Side-chain swaps in an antibody Fv modelled against a Bacteroides DUF4248 protein

The target, a DUF4248 domain-containing protein from unclassified Bacteroides (possibly just one domain of it): MHQTLTPRSYGVKELASIYFPNIAPASASIRLKRWIRTTPALLTALAETNYRLSSRILTPRQVEIICTEFGQP

The starting Fv, heavy and light variable domains: VH: EVQLVESGGGLVQPGGSLRLSCAASGFDISDYSMHWVRQAPGKGLEWVAYIFVSMGSISYADSVKGRFTISADTSKNTAYLQMNSLRAEDTAVYYCARDEYKIDEDTGLVYLLGAAYWGQGTLVTVSS VL: DIQMTQSPSSLSASVGDRVTITCRASQSIDDYLAWYQQKPGKAPKLLIYSASRLHSGVPSRFSGSRSGTDFTLTISSLQPEDFATYYCQQNYEYPRTFGQGTKVEIK

Co-folded model of the target and the binder:
Amino acid sequence: MHQTLTPRSYGVKELASIYFPNIAPASASIRLKRWIRTTPALLTALAETNYRLSSRILTPRQVEIICTEFGQP
Amino acid sequence: EVQLVESGGGLVQPGGSLRLSCAASGFDISDYSMHWVRQAPGKGLEWVAYIFVSMGSISYADSVKGRFTISADTSKNTAYLQMNSLRAEDTAVYYCARDEYKIDEDTGLVYLLGAAYWGQGTLVTVSS
Amino acid sequence: DIQMTQSPSSLSASVGDRVTITCRASQSIDDYLAWYQQKPGKAPKLLIYSASRLHSGVPSRFSGSRSGTDFTLTISSLQPEDFATYYCQQNYEYPRTFGQGTKVEIK
Repeated sequence: MHQTLTPRSYGVKELASIYFPNIAPASASIRLKRWIRTTPALLTALAETNYRLSSRILTPRQVEIICTEFGQP
Repeated sequence: EVQLVESGGGLVQPGGSLRLSCAASGFDISDYSMHWVRQAPGKGLEWVAYIFVSMGSISYADSVKGRFTISADTSKNTAYLQMNSLRAEDTAVYYCARDEYKIDEDTGLVYLLGAAYWGQGTLVTVSS
Repeated sequence: DIQMTQSPSSLSASVGDRVTITCRASQSIDDYLAWYQQKPGKAPKLLIYSASRLHSGVPSRFSGSRSGTDFTLTISSLQPEDFATYYCQQNYEYPRTFGQGTKVEIK
């Protein structure tokens, strides 16, 4: 059963912990950022949103883009 | 090495149809926005359409909407432009182009570059 | 749709001259503006992205700047190989739109 993310802004650690619930939030954040950095389709789409890899907060649009590429957690 | 090769141009009568192909190599076309840009003889550049397969996104210029259809076959790594109801004003060299991004290592900002890769172009002539 | 008004349509200059080309957007486009160079019979080549950033391999004599909705491409010391037509393009929204082009001729 897929849990659909609420359309809103998320912290990077918050979103990462939803995708990787069994590791520490800081480690989950590093893993999510690595996913993003290594996924050309995602970087191409995020390039239109003023996305920063160093961001701690993701806009609702950025969350939508990430969930479209990676699927619902 | 990224390469884009257009084909399918030629001479066609008004009201006719042509299908242009953009064969891509060195990358997966589903990961990037793929664009068609045209240039009428002696004129400037005009953006025509784009497709971004991974995001399910397509858009057209108003001048071609309803007559042109952009598509992609990811198994052949090829984008297409189906051109119907052709008019004399559609006479142009048609370029295929790919968007690029760049990550600023200092700030982590992901920049949109625009079209960093272009094919050689294919000529479409619409003439009686 | 966003209109890009580019000027001048053409110019003639000597090797070593400073050349300035301008492009005005009909509405705010942030820094989402690219500059392209096109030589006869060839595809366009990306020079500048995000209004002011040089694409890889582009000589440092090229620079871009923004003031509000006005964008400028500058060639600080024109070289013989800079004979070309230059286009701005907004990539803020679809449909993406080009300026009309500026033909630079070397005297």

The starting site spanned a helical stretch of the target, from Arg37 to Glu48, the following loop through Leu53, and helical Thr68. Heavy CDR-H1 and CDR-H2 lay against the helices, CDR-H3 reached across helix and loop, and the light chain met target Glu48 and Asn50. Residues are numbered sequentially along each chain, and the baseline means the best design so far. All structures and binding effects here were computed, and none was measured.

Step 1. Heavy p.Asp28Thr / light p.Tyr32Phe moved predicted binding upward. Light Phe32, in CDR-L1, still lay against target Glu48 and Asn50 but lost the hydrogen bond to Asn50, so the ring appeared to matter more than the hydroxyl. Heavy position 28 had no persistent contact before or after. The contacts did not explain the gain, and neither swap could be credited alone. Both entered the baseline.

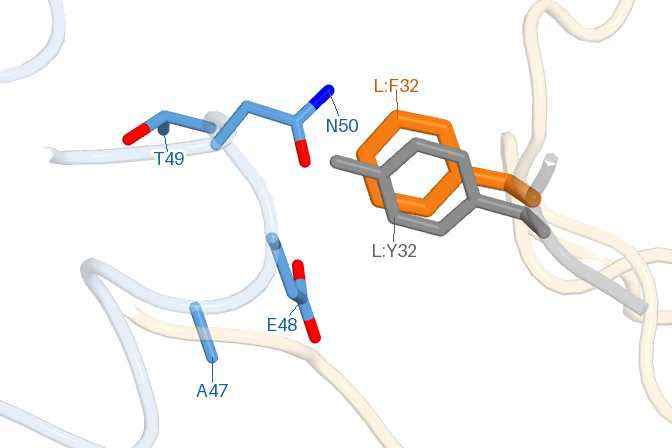
Light p.Tyr32Phe beside target Glu48 and Asn50, with the old side chain gray, the new one orange and target residues blue. In every panel, a dashed line is a polar contact in that particular model; some don't hold up in repeat predictions, and the text doesn't count them.

Step 2. Heavy p.Ser33Gly / light p.Phe32Trp severely compromised predicted affinity. Heavy Ser33, in CDR-H1, had only grazed target Thr44 and Glu48, while light Phe32 rested on Glu48 and Asn50. The variant could not be placed reliably. An oversized indole or a loosened CDR-H1 could have been responsible, and both swaps were dropped.

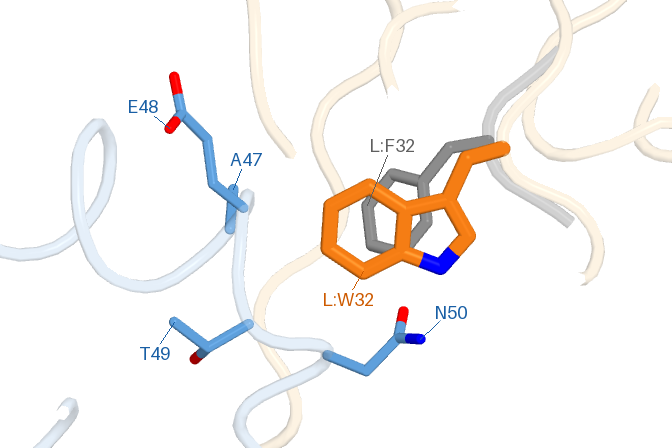
Light p.Phe32Trp near target Glu48 and Asn50, laid onto the earlier design's pose.

Step 3. For heavy p.Gly108Met / p.Val110Met, the prediction was greatly reduced binding. In CDR-H3, Gly108 and Val110 had made main-chain hydrogen bonds with target Leu53 and Tyr51 respectively, and Val110 nestled against Leu43, Ala47 and Tyr51. No dependable pose emerged. Long side chains may have crowded this close backbone pairing, and the baseline stood.

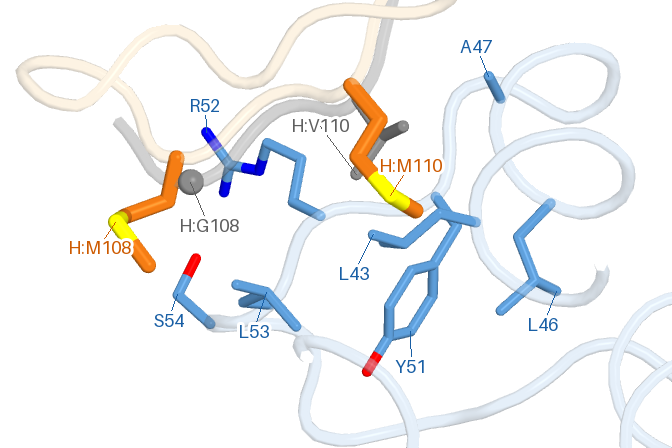
Heavy p.Gly108Met / p.Val110Met with target Leu43, Ala47, Tyr51 and Leu53.

Step 4. The Fv with heavy p.Ser33Asn / p.Leu112Ile was expected to bind far less avidly than the baseline. Heavy Leu112 had covered target Ala47, with Ser33 at the margin of Thr44 and Glu48. The new binding mode was uncertain. Extra bulk at 33 or branching nearer the backbone at 112 might have fitted the helix poorly. Neither was kept.

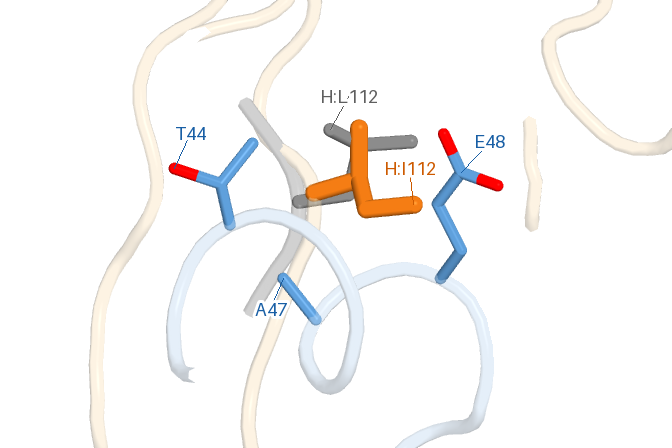
Heavy p.Leu112Ile near target Thr44, Ala47 and Glu48, laid onto the earlier design's pose.

Step 5. Heavy p.Leu109Tyr strongly destabilized the modelled complex and was discarded. Leu109 had lain against target Asn50 and Arg52, between the two heavy residues that paired with the target's backbone. With no trustworthy pose, I could only infer that a long, rigid ring suited this loop less well than leucine.

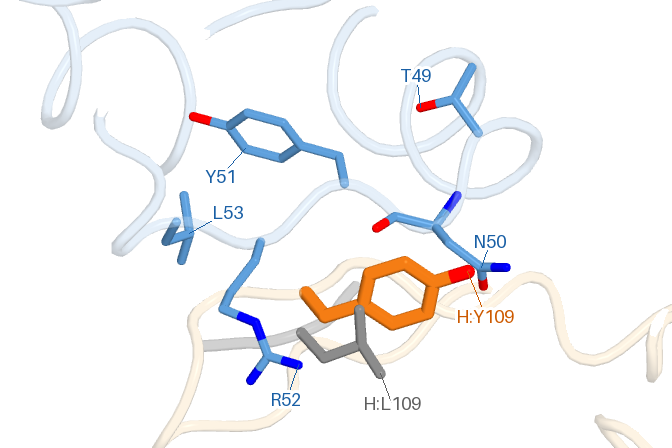
Heavy p.Leu109Tyr by target Asn50 and Arg52, laid onto the earlier design's pose.

Step 6. Heavy p.Ser54Gln was predicted to be a major impairment. Ser54, in CDR-H2, had just brushed target Ala41, Thr68 and Glu69, and the variant had no convincing placement. Such faint contacts hardly explained the loss, although the gap may have been too narrow for glutamine. Serine stayed.

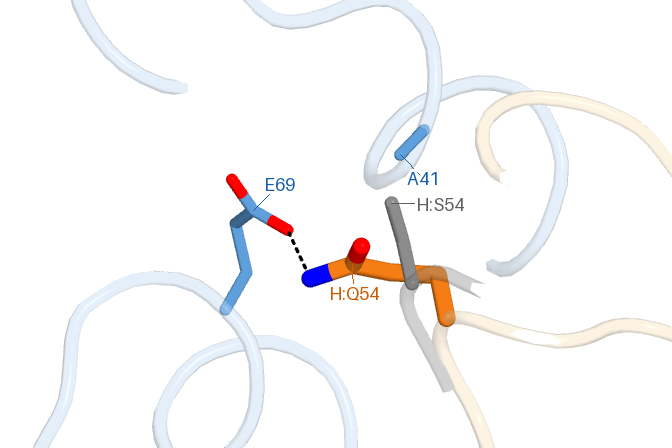
Heavy p.Ser54Gln near target Ala41 and Glu69.

Step 7. With light p.Arg96His, predicted binding went down. Arg96, in CDR-L3, had formed a salt bridge with target Glu48, and the variant's pose was unresolved. Histidine is shorter and mostly neutral, so it probably could not balance that carboxylate, which also had heavy Asp99 nearby. Arginine was retained.

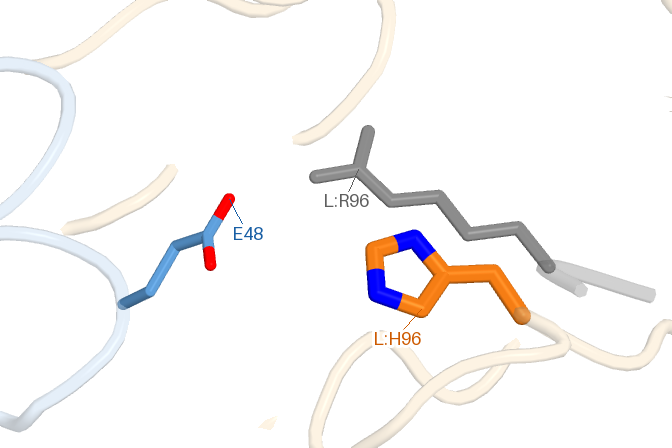
Light p.Arg96His and target Glu48.

Step 8. Heavy p.Val110Phe cost a great deal of predicted affinity and was set aside. Valine had fitted among target Leu43, Ala47 and Tyr51, whereas phenylalanine gave no reliable pose. This isolated swap suggested a hydrophobic niche with little spare room, consistent with the methionine in step 3.

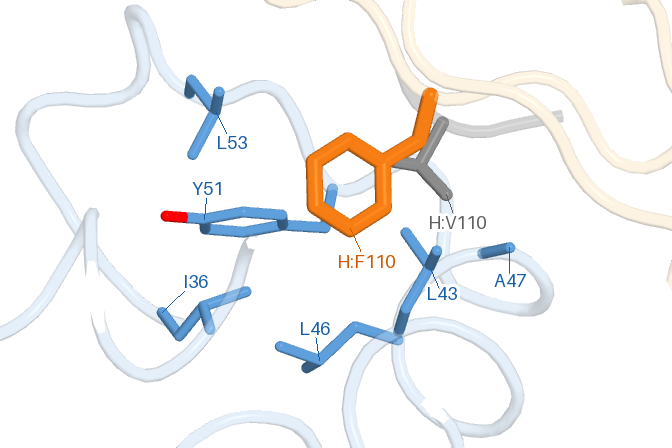
Heavy p.Val110Phe among target Leu43, Ala47, Tyr51 and Leu53.

Step 9. The prediction for heavy p.Glu105Tyr / p.Thr107Trp was much weaker binding. In CDR-H3, Glu105 had formed a salt bridge with target Arg37, and Thr107 skimmed Arg52 and Ser54. The variant could not be positioned with confidence. Losing the charge and adding two large rings were both plausible causes, and the pair was dropped.

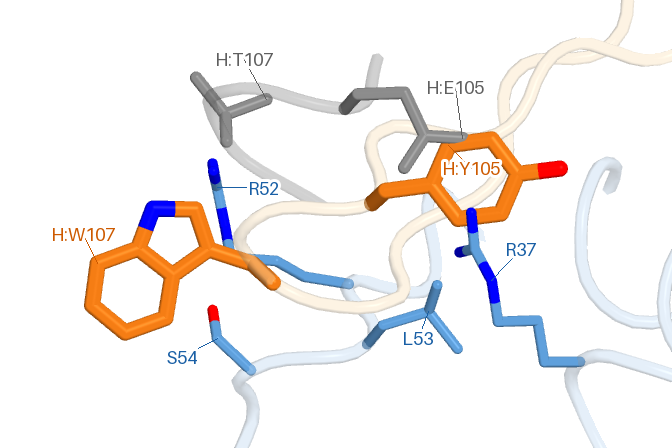
Heavy p.Glu105Tyr / p.Thr107Trp near target Arg37, Arg52 and Ser54, laid onto the earlier design's pose.

Step 10. The Fv carrying heavy p.Ile103Val was expected to bind less avidly than the baseline. Ile103, in CDR-H3, had bridged target Leu43 and Leu53. The valine pose was uncertain, but a side chain one carbon shorter may have underfilled this hydrophobic patch. Isoleucine remained.

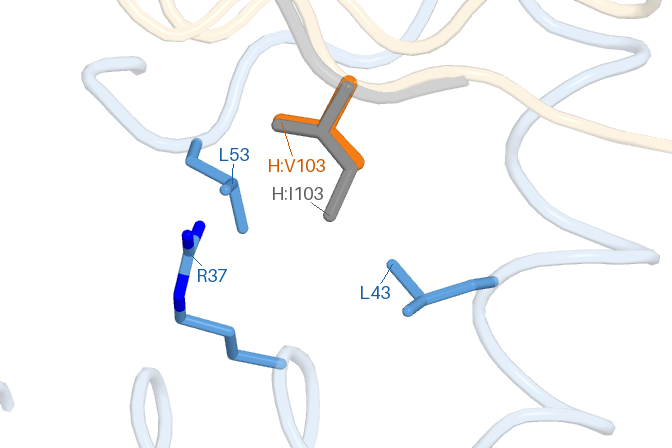
Heavy p.Ile103Val near target Arg37, Leu43 and Leu53, laid onto the earlier design's pose.

Step 11. Heavy p.Phe52Trp / p.Leu112Met markedly destabilized the predicted complex. Phe52, in CDR-H2, had sat on target Ala41, Thr44 and Ala45, and Leu112 on Ala47. No credible pose remained. That flat helical face may not have accommodated tryptophan, though the methionine could equally have been at fault. The baseline was unchanged.

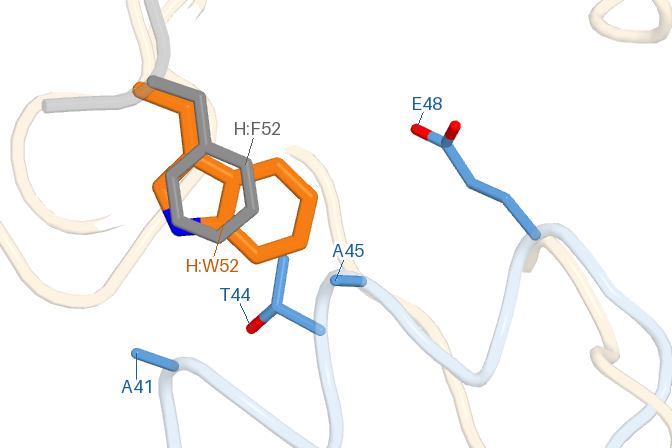
Heavy p.Phe52Trp over target Ala41, Thr44 and Ala45, laid onto the earlier design's pose.

Step 12. Heavy p.Phe52Leu / p.Asp106Glu came out as a predicted improvement. Leu52 kept target Thr44 and Ala45 but released Ala41, and heavy position 106 made no lasting contact either way. Heavy Met55 gained target Glu69 and light Tyr94 gained Glu48, while heavy Tyr32 left Pro40. The smaller leucine may have let its neighbours settle, although the two swaps were not separated. Both joined the baseline.

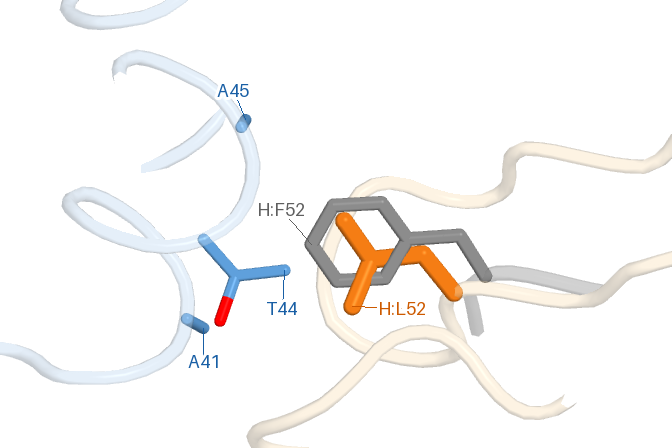
Heavy p.Phe52Leu against target Ala41, Thr44 and Ala45.

Step 13. Heavy p.Gly108Arg sent predicted binding sharply downward and was not kept. Arg108 preserved the main-chain bond to target Leu53 and added packing against Leu53 and Ser54, and heavy Val110 also reached Leu53. These extra contacts did not explain the loss. Perhaps the turn needed a conformation easiest for glycine, which would also fit step 3.

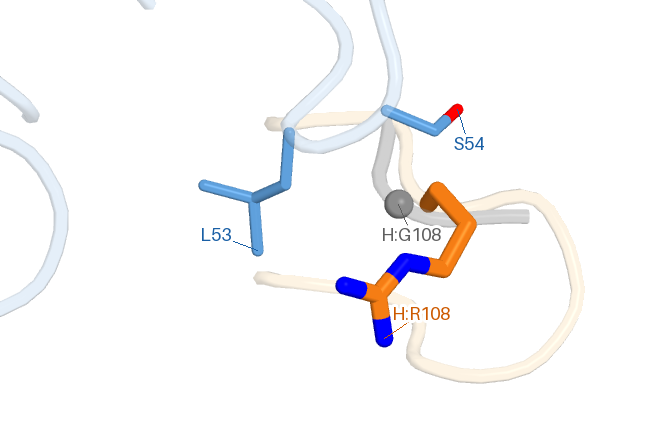
Heavy p.Gly108Arg beside target Leu53 and Ser54.

Step 14. Heavy p.Val110Trp / p.Leu112Asn badly compromised predicted affinity, leaving no reliable pose. Tryptophan probably overfilled the niche among target Leu43, Ala47 and Tyr51, while asparagine replaced the nonpolar cover on Ala47 with an amide. Their shares of the loss were unknown, and both were dropped.

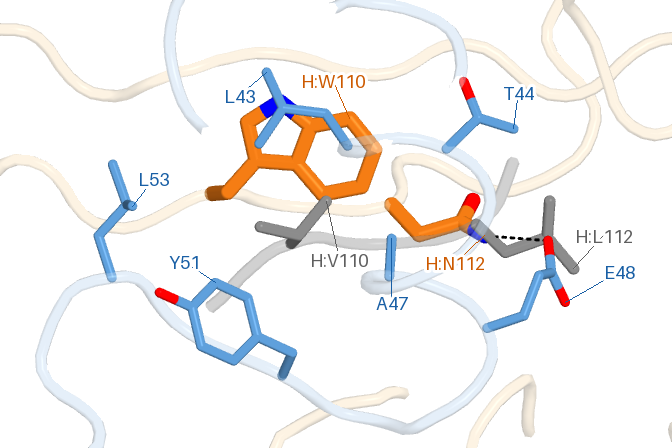
Heavy p.Val110Trp / p.Leu112Asn with target Leu43, Ala47 and Tyr51.

Step 15. For heavy p.Asp31Thr, the predicted effect was reduced binding. This CDR-H1 position kept its backbone hydrogen bond to target Thr44 but traded packing on Pro40 for Ala41. The Pro40 contact or the negative charge may have been worth more than the replacement, and aspartate stayed.

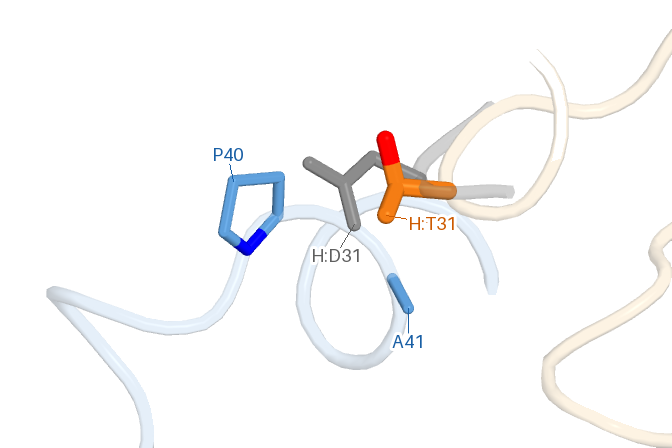
Heavy p.Asp31Thr next to target Pro40 and Ala41.

Step 16. The Fv with heavy p.Tyr101Ser / p.Tyr111Phe was expected to bind less avidly than the baseline. In CDR-H3, Tyr101 had spanned target Pro40, Leu43 and Thr44, whereas serine reached only Leu43. Phe111 grazed Ala47, as tyrosine had, and also Arg52. The pose shifted, with heavy Asp31 gaining Ala41, heavy Tyr32 regaining Pro40 and heavy Ser33 hydrogen-bonding to Glu48. Meanwhile heavy Leu52 lost Ala45, and heavy Met55 lost Thr68 and Glu69. The missing ring at 101 seemed the likelier cause, but it was not isolated. Neither swap was kept.

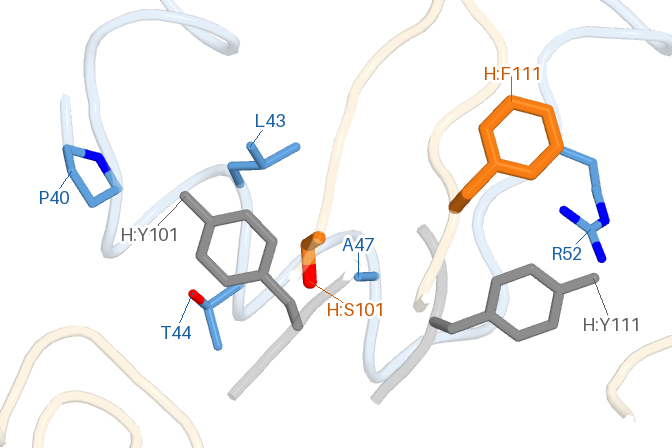
Heavy p.Tyr101Ser / p.Tyr111Phe with target Pro40, Leu43, Thr44, Ala47 and Arg52.

Step 17. Heavy p.Tyr111His strongly stabilized the modelled complex and became the baseline. Like tyrosine, histidine made only glancing contact with target Ala47, so the contacts did not account for the gain. A smaller polar ring may have favored the bound shape of CDR-H3.

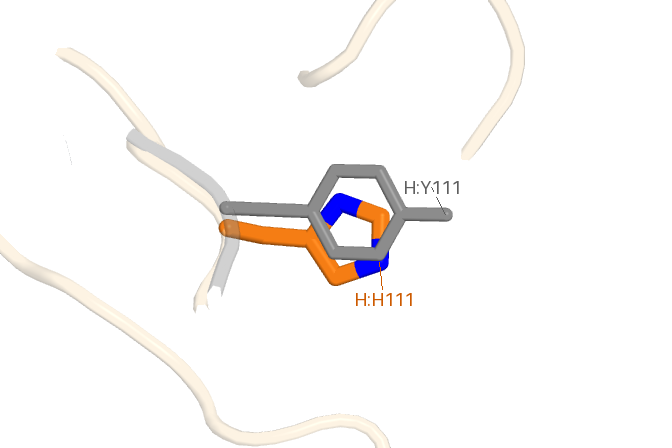
Heavy p.Tyr111His, with no target residue close enough to be drawn.

The best design overall carried heavy p.Asp28Thr / p.Phe52Leu / p.Asp106Glu / p.Tyr111His and light p.Tyr32Phe. It was predicted to bind far better than the start, with a confidently modelled interface.

Its sequence: VH: EVQLVESGGGLVQPGGSLRLSCAASGFTISDYSMHWVRQAPGKGLEWVAYILVSMGSISYADSVKGRFTISADTSKNTAYLQMNSLRAEDTAVYYCARDEYKIDEETGLVHLLGAAYWGQGTLVTVSS VL: DIQMTQSPSSLSASVGDRVTITCRASQSIDDFLAWYQQKPGKAPKLLIYSASRLHSGVPSRFSGSRSGTDFTLTISSLQPEDFATYYCQQNYEYPRTFGQGTKVEIK

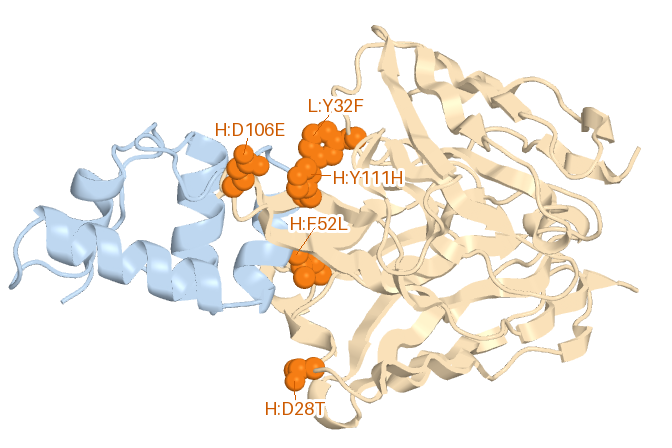
The whole final complex, with the target pale blue, the binder pale orange and side chains that differ from the start as orange spheres.

On this target, the predictions favored a closely fitted heavy CDR-H3. Gly108 and compact Val110 paired with the backbone of target Leu53 and Tyr51, and Leu109 lay on Asn50 and Arg52. Ile103 supplied aliphatic reach to Leu43 and Leu53, while Tyr101 and Leu112 covered the helix. Histidine was preferred to tyrosine at peripheral heavy position 111.

Around that core, the best model placed heavy Asp31 at target Pro40 and Thr44, with nonpolar heavy Leu52 and Met55 on the helices. Heavy Glu105 countered target Arg37, and light Arg96 countered Glu48. Light Phe32 packed against Glu48 and Asn50, which took hydrogen bonds from light Tyr94 and light Asp30 respectively.

The predictions argued against larger side chains at heavy 54, 108, 109 and 110, shortening heavy Ile103, threonine at heavy 31, and giving up the light Arg96 salt bridge. Changes at heavy 33, 101, 105, 107 and 112, and tryptophan at heavy 52 or light 32, fared poorly too, but were tested only in pairs. Overall, the models favored modest swaps around an intact core, and extra contacts alone did not ensure better predicted binding.